# Side-chain changes in an antibody against a GyrI-like domain

The target was a GyrI-like small molecule binding domain-containing protein from Eubacteriales.

Target sequence: MPTTTYIIRFAHRAPTHSAPYEEQEHTTLAAAWESFRFFAEPDSAEVYSQIELVEYRYAEDTERMIARMEFSF

Starting antibody Fv, with its heavy chain (HC) and light chain (LC) each numbered sequentially: VH: QVQLLQGGAGLLKPSETLSLTCAVYGGSVSSARWSWIRQPPGKGLEWIGEISPRGRSYYNPSLESRISISVDTSKNQVFLRVRFVTAADTAVYFCSGGYVDPSTDTVYNIWGQGTMVTVSS VL: DIVMTQSPLSLPVTPGEPASISCRSSQSLQNEFGVNLIVWYLQKPGQAPHLLIYLASIRLSGVPGRFSGSGSGTDFTLKISRVEVEDVGVYYCMQTFQHPDTFGQGTKLEIK

This is the structural model for those sequences.
């Protein structure tokens, strides 16, 4: 049975040694996209340098970029 | 489940300010992007604008100088104001938003019931 | 602004027959990673619209399997494999690629 997950990765502007980045998993692209849209706005630049959404396929151990927002401050 | 209930005055004279509310029940106004959409009688849909969870507003350029969208977190409400209305602003106005239920990872798109606004000629 | 053009604008159908609605955009709705930023709504008579299809092809929870969305770039299609009486209403595509979000003109689906 193919299993696919969608991962939102949050890169912190000032990463800590205990949490250099954050991840959030979703089972569907629709949920992942809506959650990505929630975070991918200019005010997130205060905390994050980048937010990306990837599709991960377990069987192939591969991932594909779906969306990325970089905050150039 | 989250539900939206609209309120506000529906009959206006030209040049008055349209003020509409969208009350959020069963969820937080801070948990979604909220949009306002309007529909003139017998016509299609027009996106008016939206407000982000952190309160940043985005407006249709065709209306930008006359509109404001805001949230009141203490009342759990979204607001639309349209200044200097004309007959062209006569329409049904809807608020809408989407959210993810974290327990089921399910996307919901929800709409208010609509508010008919008539601007006298 | 991105212009969304639907065809047909009026679509009379006999129950049980298929239906197909086209939406064409004035520019690509595909992001740099191949995701198409377009949704489909149905507005039943006297109701607010409700979302059927997300990201061109994803059916939302509770949407019957007879609905499907396809297409990429500038050409998109909503199909109903077998129309039922409850499917009557006006179908709208809407692009979410850039602000202002813009709708197609609507396609009114009616029973013959």
């Amino acid at each position: 049975m193919p299993t696919t997950t969608y991962i939102i990765r949050f890169a912190h502007r000032a990463p800590t040694h205990s949490a250099p980045y954050e991840e959030q998993e979703h089972t569907t692209l629709a949920a992942a996209w809506e959650s990505f849209r929630f975070f991918a706005e200019p005010d997130s630049a205060e905390v994050y340098s980048q937010i990306e959404l990837v599709e991960y396929r377990y069987a192939e151990d591969t991932e594909r970029m779906i969306a990325r927002m970089e905050f150039s401050f | 489940q989250v539900q939206l209930l609209q309120g506000g005055a529906g009959l206006l004279k030209p040049s008055e300010t349209l003020s509409l509310t969208c009350a959020v029940y069963g969820g937080s106004v801070s948990s979604a992007r909220w949009s306002w959409i309007r529909q003139p009688p017998g016509k299609g849909l027009e996106w008016i604008g939206e407000i982000s969870p952190r309160g940043r507003s985005y407006y249709n350029p065709s209306l930008e100088s006359r509109i404001s969208i805001s949230v009141d977190t203490s009342k759990n409400q979204v607001f639309l104001r349209v200044r200097f209305v004309t007959a062209a602003d006569t329409a049904v106005y809807f608020c809408s938003g989407g959210y993810v239920d974290p327990s089921t990872d399910t996307v919901y798109n929800i709409w208010g019931q609509g508010t008919m606004v008539t601007v006298s000629s | 602004d991105i212009v969304m053009t639907q065809s047909p604008l009026s679509l009379p159908v006999t129950p049980g027959e298929p239906a197909s609605i086209s939406c064409r955009s004035s520019q690509s709705l595909q992001n740099e990673f191949g995701v198409n930023l377009i949704v489909w709504y149905l507005q039943k008579p006297g109701q607010a619209p409700h979302l059927l299809i997300y990201l061109a092809s994803i059916r939302l929870s509770g949407v019957p399997g007879r609905f499907s969305g396809s297409g990429s770039g500038t050409d998109f299609t909503l199909k109903i494999s077998r129309v039922e009486v409850e499917d009557v209403g006006v179908y709208y595509c809407m692009q979410t690629f850039q602000h202002p979000d813009t709708f197609g003109q609507g396609t009114k689906l009616e029973i013959k």

All structures and binding outcomes here were computed from models of the complex, and none was measured.

1. Once HC V100L in CDR-H3 and LC D101Y in CDR-L3 were introduced, the antibody became a tighter binder in the prediction. LC D101 had made no stable contact, whereas the tyrosine hydrogen-bonded to target R37, which also gained a salt bridge from HC E50. The leucine kept the valine's packing against target A31 but lost that against E34. The new bonds to R37 were a plausible source of the gain, although the pair could not be separated here. This candidate became the parent sequence.

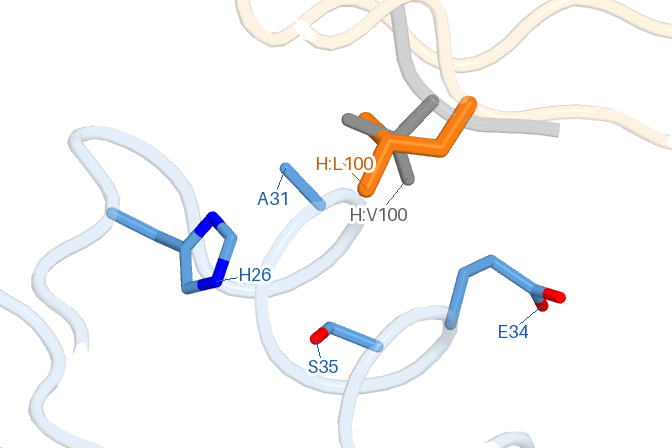
HC V100L beside target H26, A31, E34 and S35, with the old side chain gray, the new one orange and target residues blue, as in all close-ups. Each close-up shows one of several predicted models, with close polar atoms joined by dashes; the discussion ignores those that don't recur across predictions.

2. The predicted binding verdict for HC R33I in CDR-H1 with HC D105P in CDR-H3 was much worse. HC R33 had lain against target R37 despite their like charges, and HC D105 had hydrogen-bonded to target H26 and T27. The candidate could not be placed reliably on the target. Proline cannot replace an aspartate's side-chain hydrogen bonds and isoleucine lacks arginine's reach, so either change could have been responsible.

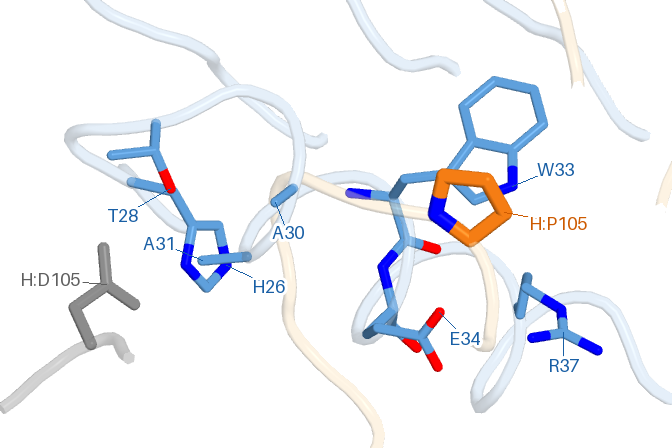
HC D105P, laid onto the parent's pose, near target H26, T28, A30, A31, W33, E34 and R37.

3. Incorporating HC L100I and, in CDR-L2, LC I58L reduced predicted affinity. The isoleucine at HC 100 touched target E34 and S35 as well as A31, while the leucine at LC 58 kept target L29 but lost A30. Elsewhere, the salt bridge from HC E50 to target R37 disappeared, as did a hydrogen bond from HC R54 to the target F38 backbone. Even swaps between isomers may therefore have disturbed more distant contacts. The parent sequence was kept.

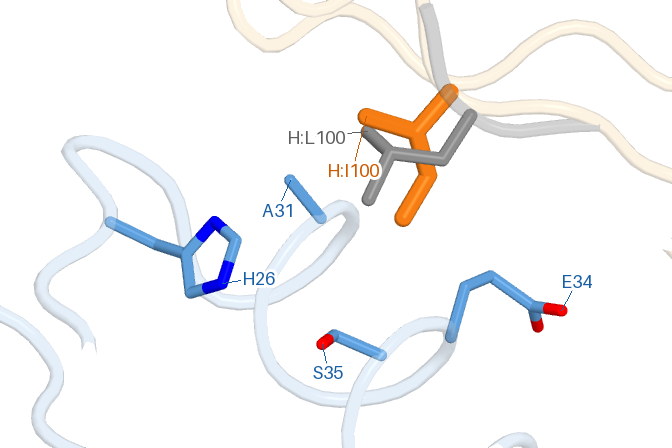
HC L100I with target H26, A31, E34 and S35.

4. With HC R54E in CDR-H2 and HC L100W, the antibody was predicted to be a far weaker binder, and no dependable complex emerged. HC R54 had packed against target F38 and D43 and hydrogen-bonded to S44 and the F38 backbone. Glutamate would bring a negative charge toward the acidic E41 and D43, while tryptophan might crowd the helix at target A31. Both explanations were reasonable, and neither was tested alone.

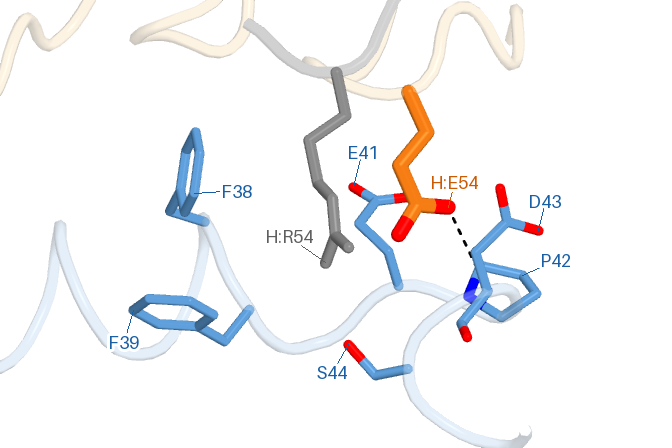
HC R54E with target F38, F39, E41, P42, D43 and S44.

5. For LC V35K in CDR-L1, the computed verdict on binding was much worse. The valine had nestled against target W33 and I66, and with lysine the model found no convincing binding arrangement. As this was a single change, the loss could be assigned to it. The likely cause was a long, charged side chain at a hydrophobic site, where it would give up water with little in return.

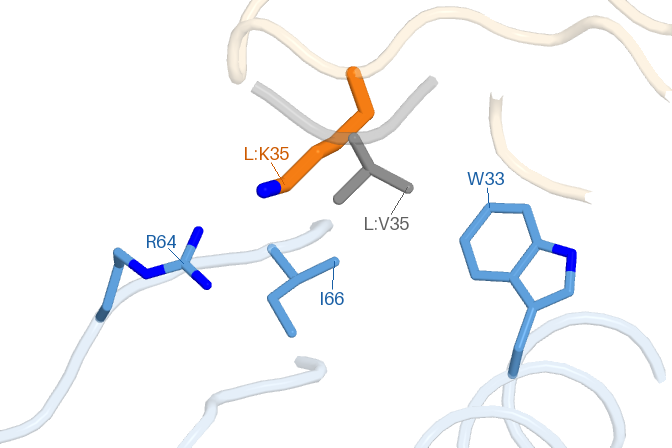
LC V35K with target W33, R64 and I66.

6. Incorporating HC G98L in CDR-H3 and LC H99Y in CDR-L3 boosted predicted affinity. Neither original residue had held a lasting contact with the target. The leucine now packed against target E34, and the tyrosine just grazed target R37. Glutamate has a nonpolar stretch before its charged tip, which leucine could plausibly cover, although the share of each change was unknown. Both were carried into the new parent sequence.

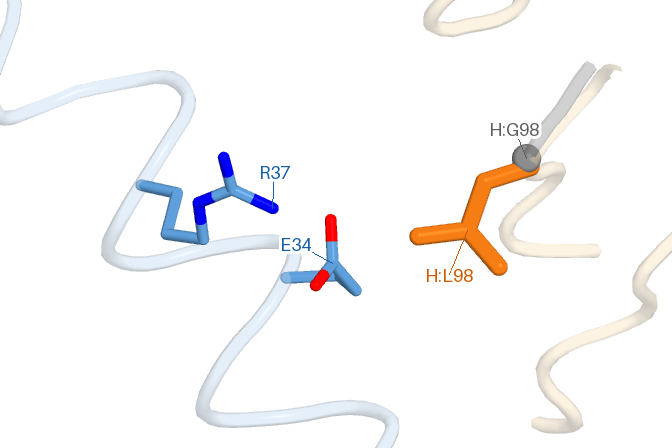
HC G98L with target E34 and R37.

7. Once HC Y58W in CDR-H2 and LC L60E in CDR-L2 were made, the modelled antibody became a much weaker binder, without a trustworthy position on the target. HC Y58 had hydrogen-bonded to target E41, and LC L60 had only brushed target A30. Tryptophan removed the hydroxyl and added bulk, while glutamate placed a charge near a nonpolar residue. The lost hydroxyl was a suspect, but the cause remained unresolved.

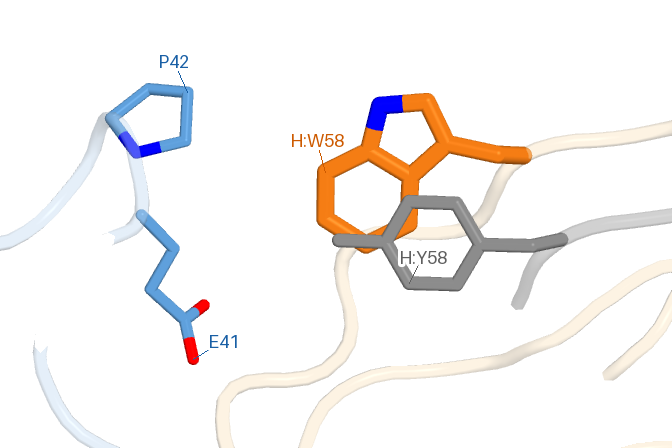
HC Y58W with target E41 and P42.

8. The predicted verdict for HC L100V, a return to the starting residue, was improved binding. Leucine had been touching target A31 and S35, whereas valine packed against A31 and E34. Nearby, HC D105 gained hydrogen bonds to target T28, suggesting that the smaller side chain let the loop settle more closely. The result also implied that LC D101Y had driven the gain in candidate 1. This became the parent sequence.

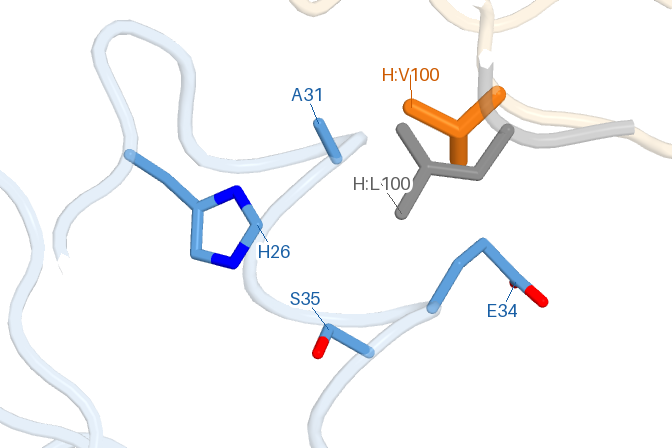
HC L100V with target H26, A31, E34 and S35.

9. Incorporating HC L98R lowered the expected affinity. Arginine kept the packing against target E34 and added a salt bridge to it, but also brought its positive charge close to target R37. Repulsion, or the cost of burying a charge, may have outweighed that bridge and the new bonds from LC E32 to target R68 and LC Y99 to target R37. An ion pair has to be judged together with its neighbours. The leucine stayed.

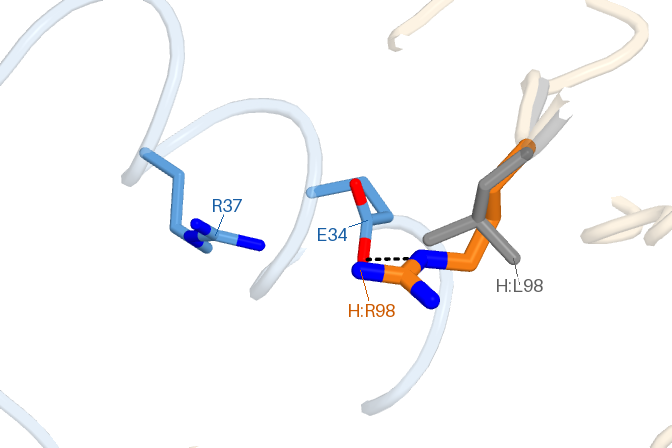
HC L98R with target E34 and R37.

10. Once HC Y58F and, in CDR-L1, LC N31D were introduced, the antibody became a weaker binder in the model. Phenylalanine, lacking the hydroxyl, lost the hydrogen bond to target E41. LC N31 had hydrogen-bonded to the target I66 backbone, but aspartate, whose charged side chain cannot donate such a bond, only skimmed W33 and I66. LC V35 also lost its packing on target I66. Each change removed a donor, so neither could be blamed alone.

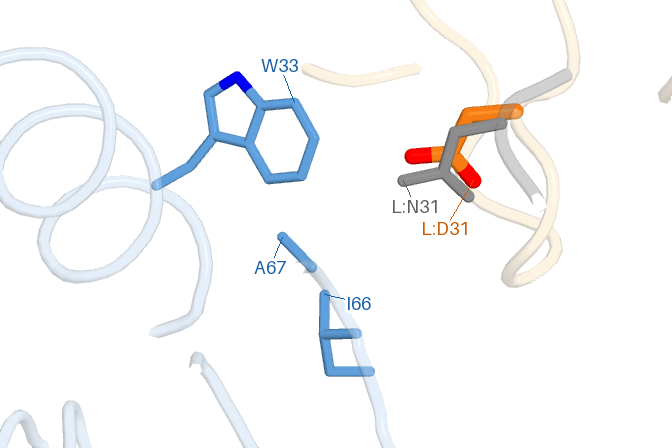
LC N31D with target W33, I66 and A67.

11. The binding verdict for LC F33L in CDR-L1 was a predicted worsening. Phenylalanine had lain along the target strand from M65 through R68. Leucine still met M65, I66 and A67 but no longer reached R68. A broad aromatic face can rest against an arginine side chain, and this isolated change suggested that hydrophobicity alone was not enough here.

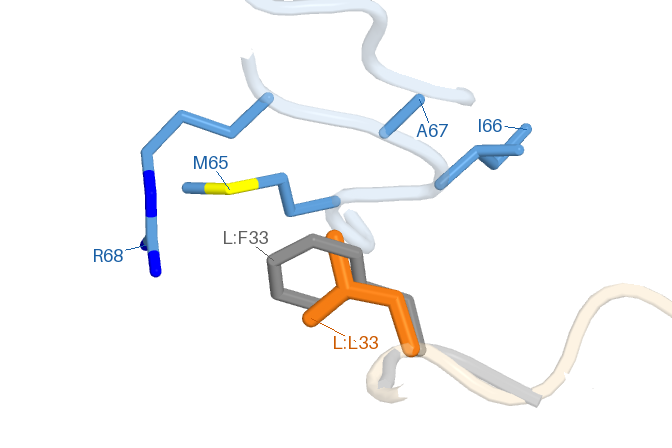
LC F33L with target M65, I66, A67 and R68.

12. Incorporating HC L98T left predicted affinity about the same. Threonine packed against target E34 just as leucine had, despite being smaller and more polar. Set beside the arginine result, this suggested that a modest uncharged side chain was sufficient. The parent sequence kept its leucine.

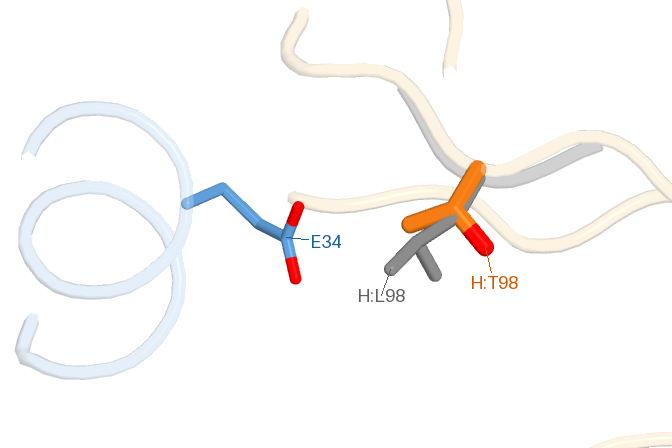
HC L98T with target E34.

13. With HC L98G and LC I58T in place, the antibody became a far weaker predicted binder. Glycine scarcely reached target E34, while threonine still met target L29, though with less nonpolar surface than isoleucine. HC R33 lost its salt bridge to target E34, and HC R54 its hydrogen bond to the target F38 backbone. An empty, more flexible position in CDR-H3 may have loosened the interface, but the threonine could also have contributed.

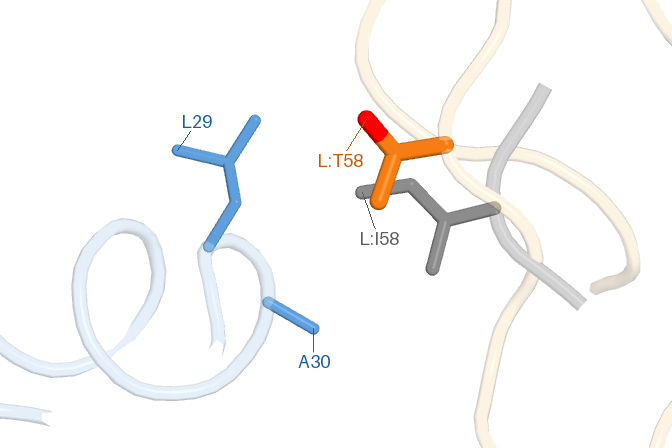
LC I58T with target L29 and A30.

14. For HC R56Y in CDR-H2 with LC F33E, the modelled verdict was worse binding. Tyrosine kept the arginine's packing against target E41 and P42 but exchanged its salt bridge to D43 for hydrogen bonds, and HC R54 lost its packing on target E41 and D43. Glutamate at LC 33, like leucine before it, failed to contact target R68, even with a complementary charge. This fitted a preference for the ring, though the changes were not separated.

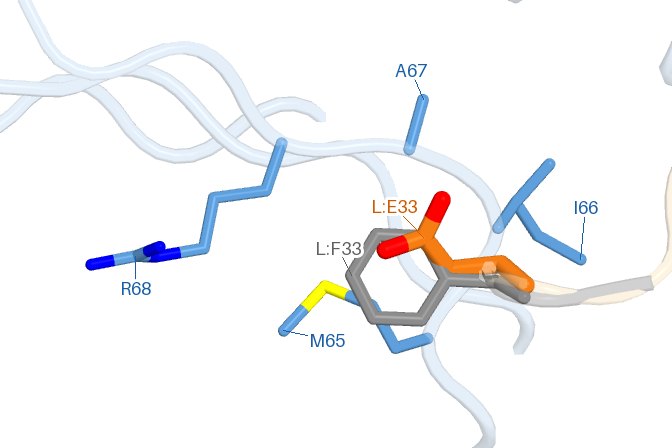
LC F33E with target M65, I66, A67 and R68.

15. Incorporating HC P53L in CDR-H2 and LC Y54W in the framework sharply reduced computed affinity. Leucine packed against target F38, as proline had. Tryptophan kept the tyrosine's packing against target A30, W33 and E34 but lost its hydrogen bond to E34, and HC R54 slipped off target E41. These modest differences did not fully explain so large a drop, and the loss of proline's restraint on the loop may have mattered too.

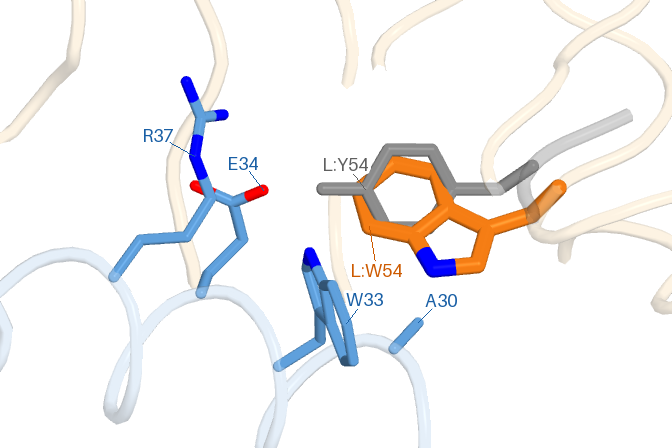
LC Y54W with target A30, W33, E34 and R37.

16. Once LC L37M in CDR-L1 and LC Y101W were introduced, the antibody was predicted to bind neither more tightly nor more weakly. Methionine preserved the leucine's packing against target W33. Tryptophan lost the tyrosine's hydrogen bond to target R37 and made only marginal contact with it. That bond may have been dispensable, with removal of the original aspartate mattering more in candidate 1, or the methionine may have compensated. The parent sequence stood.

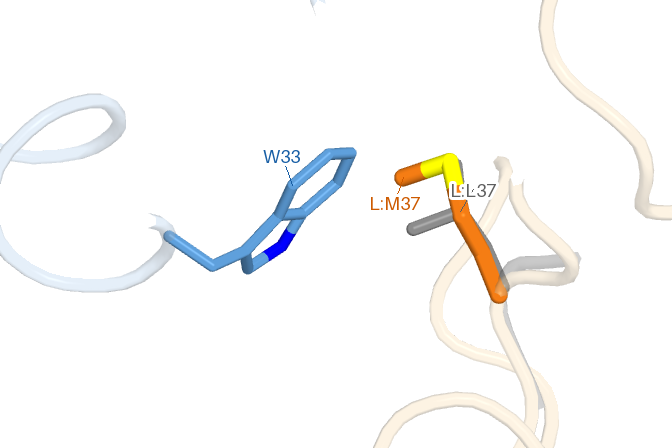
LC L37M with target W33.

17. The predicted binding verdict for HC L98I was steady. Isoleucine packed against target E34, as leucine and threonine had. The position thus appeared indifferent to branching among these uncharged side chains, and the parent sequence was retained.

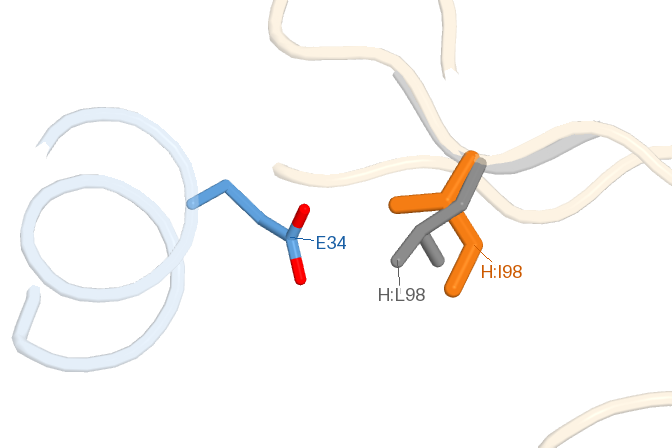
HC L98I with target E34.

The best design overall was candidate 8, which was predicted to bind far better than the start and had a confidently modelled interface. It differed from the start by HC G98L, LC H99Y and LC D101Y.

Final sequence: VH: QVQLLQGGAGLLKPSETLSLTCAVYGGSVSSARWSWIRQPPGKGLEWIGEISPRGRSYYNPSLESRISISVDTSKNQVFLRVRFVTAADTAVYFCSGLYVDPSTDTVYNIWGQGTMVTVSS VL: DIVMTQSPLSLPVTPGEPASISCRSSQSLQNEFGVNLIVWYLQKPGQAPHLLIYLASIRLSGVPGRFSGSGSGTDFTLKISRVEVEDVGVYYCMQTFQYPYTFGQGTKLEIK

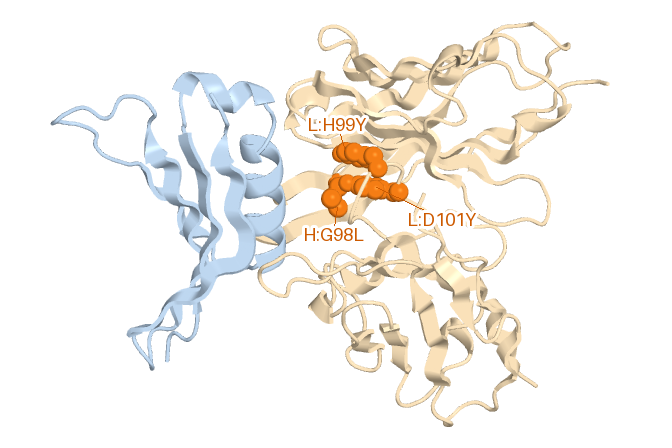
The whole final complex, with the target pale blue, the binder pale orange and the side chains that differ from the start as orange spheres.

On the target surface formed by L29, W33 and the M65 to R68 strand, the predictions favored nonpolar cover. Single changes supported phenylalanine at LC 33 and valine over lysine at LC 35. LC L37, L55 and I58 completed that cover, and LC N31 supplied a hydrogen bond to the target backbone.

Along the target helix bearing A31, E34 and R37, they favored a compact valine at HC 100 and an uncharged leucine, isoleucine or threonine at HC 98. An aromatic residue at LC 101 accompanied the better designs, with HC E50 pairing with target R37. LC Y54 and HC R33 engaged target E34, and HC D105 bonded to target H26, T27 and T28.

Around the acidic target E41 and D43, the favored designs kept hydrogen-bond donors and positive charge in HC S52, R54, R56 and Y58, with HC P53 against target F38, although the evidence here came from paired changes and modelled contacts. The predictions argued most directly against lysine at LC 35, arginine at HC 98 and loss of the ring at LC 33. More tentatively, they argued against glycine at HC 98, acid at HC 54, and swapping the hydrogen-bonding tyrosines at HC 58 and LC 54 for rings without a hydroxyl.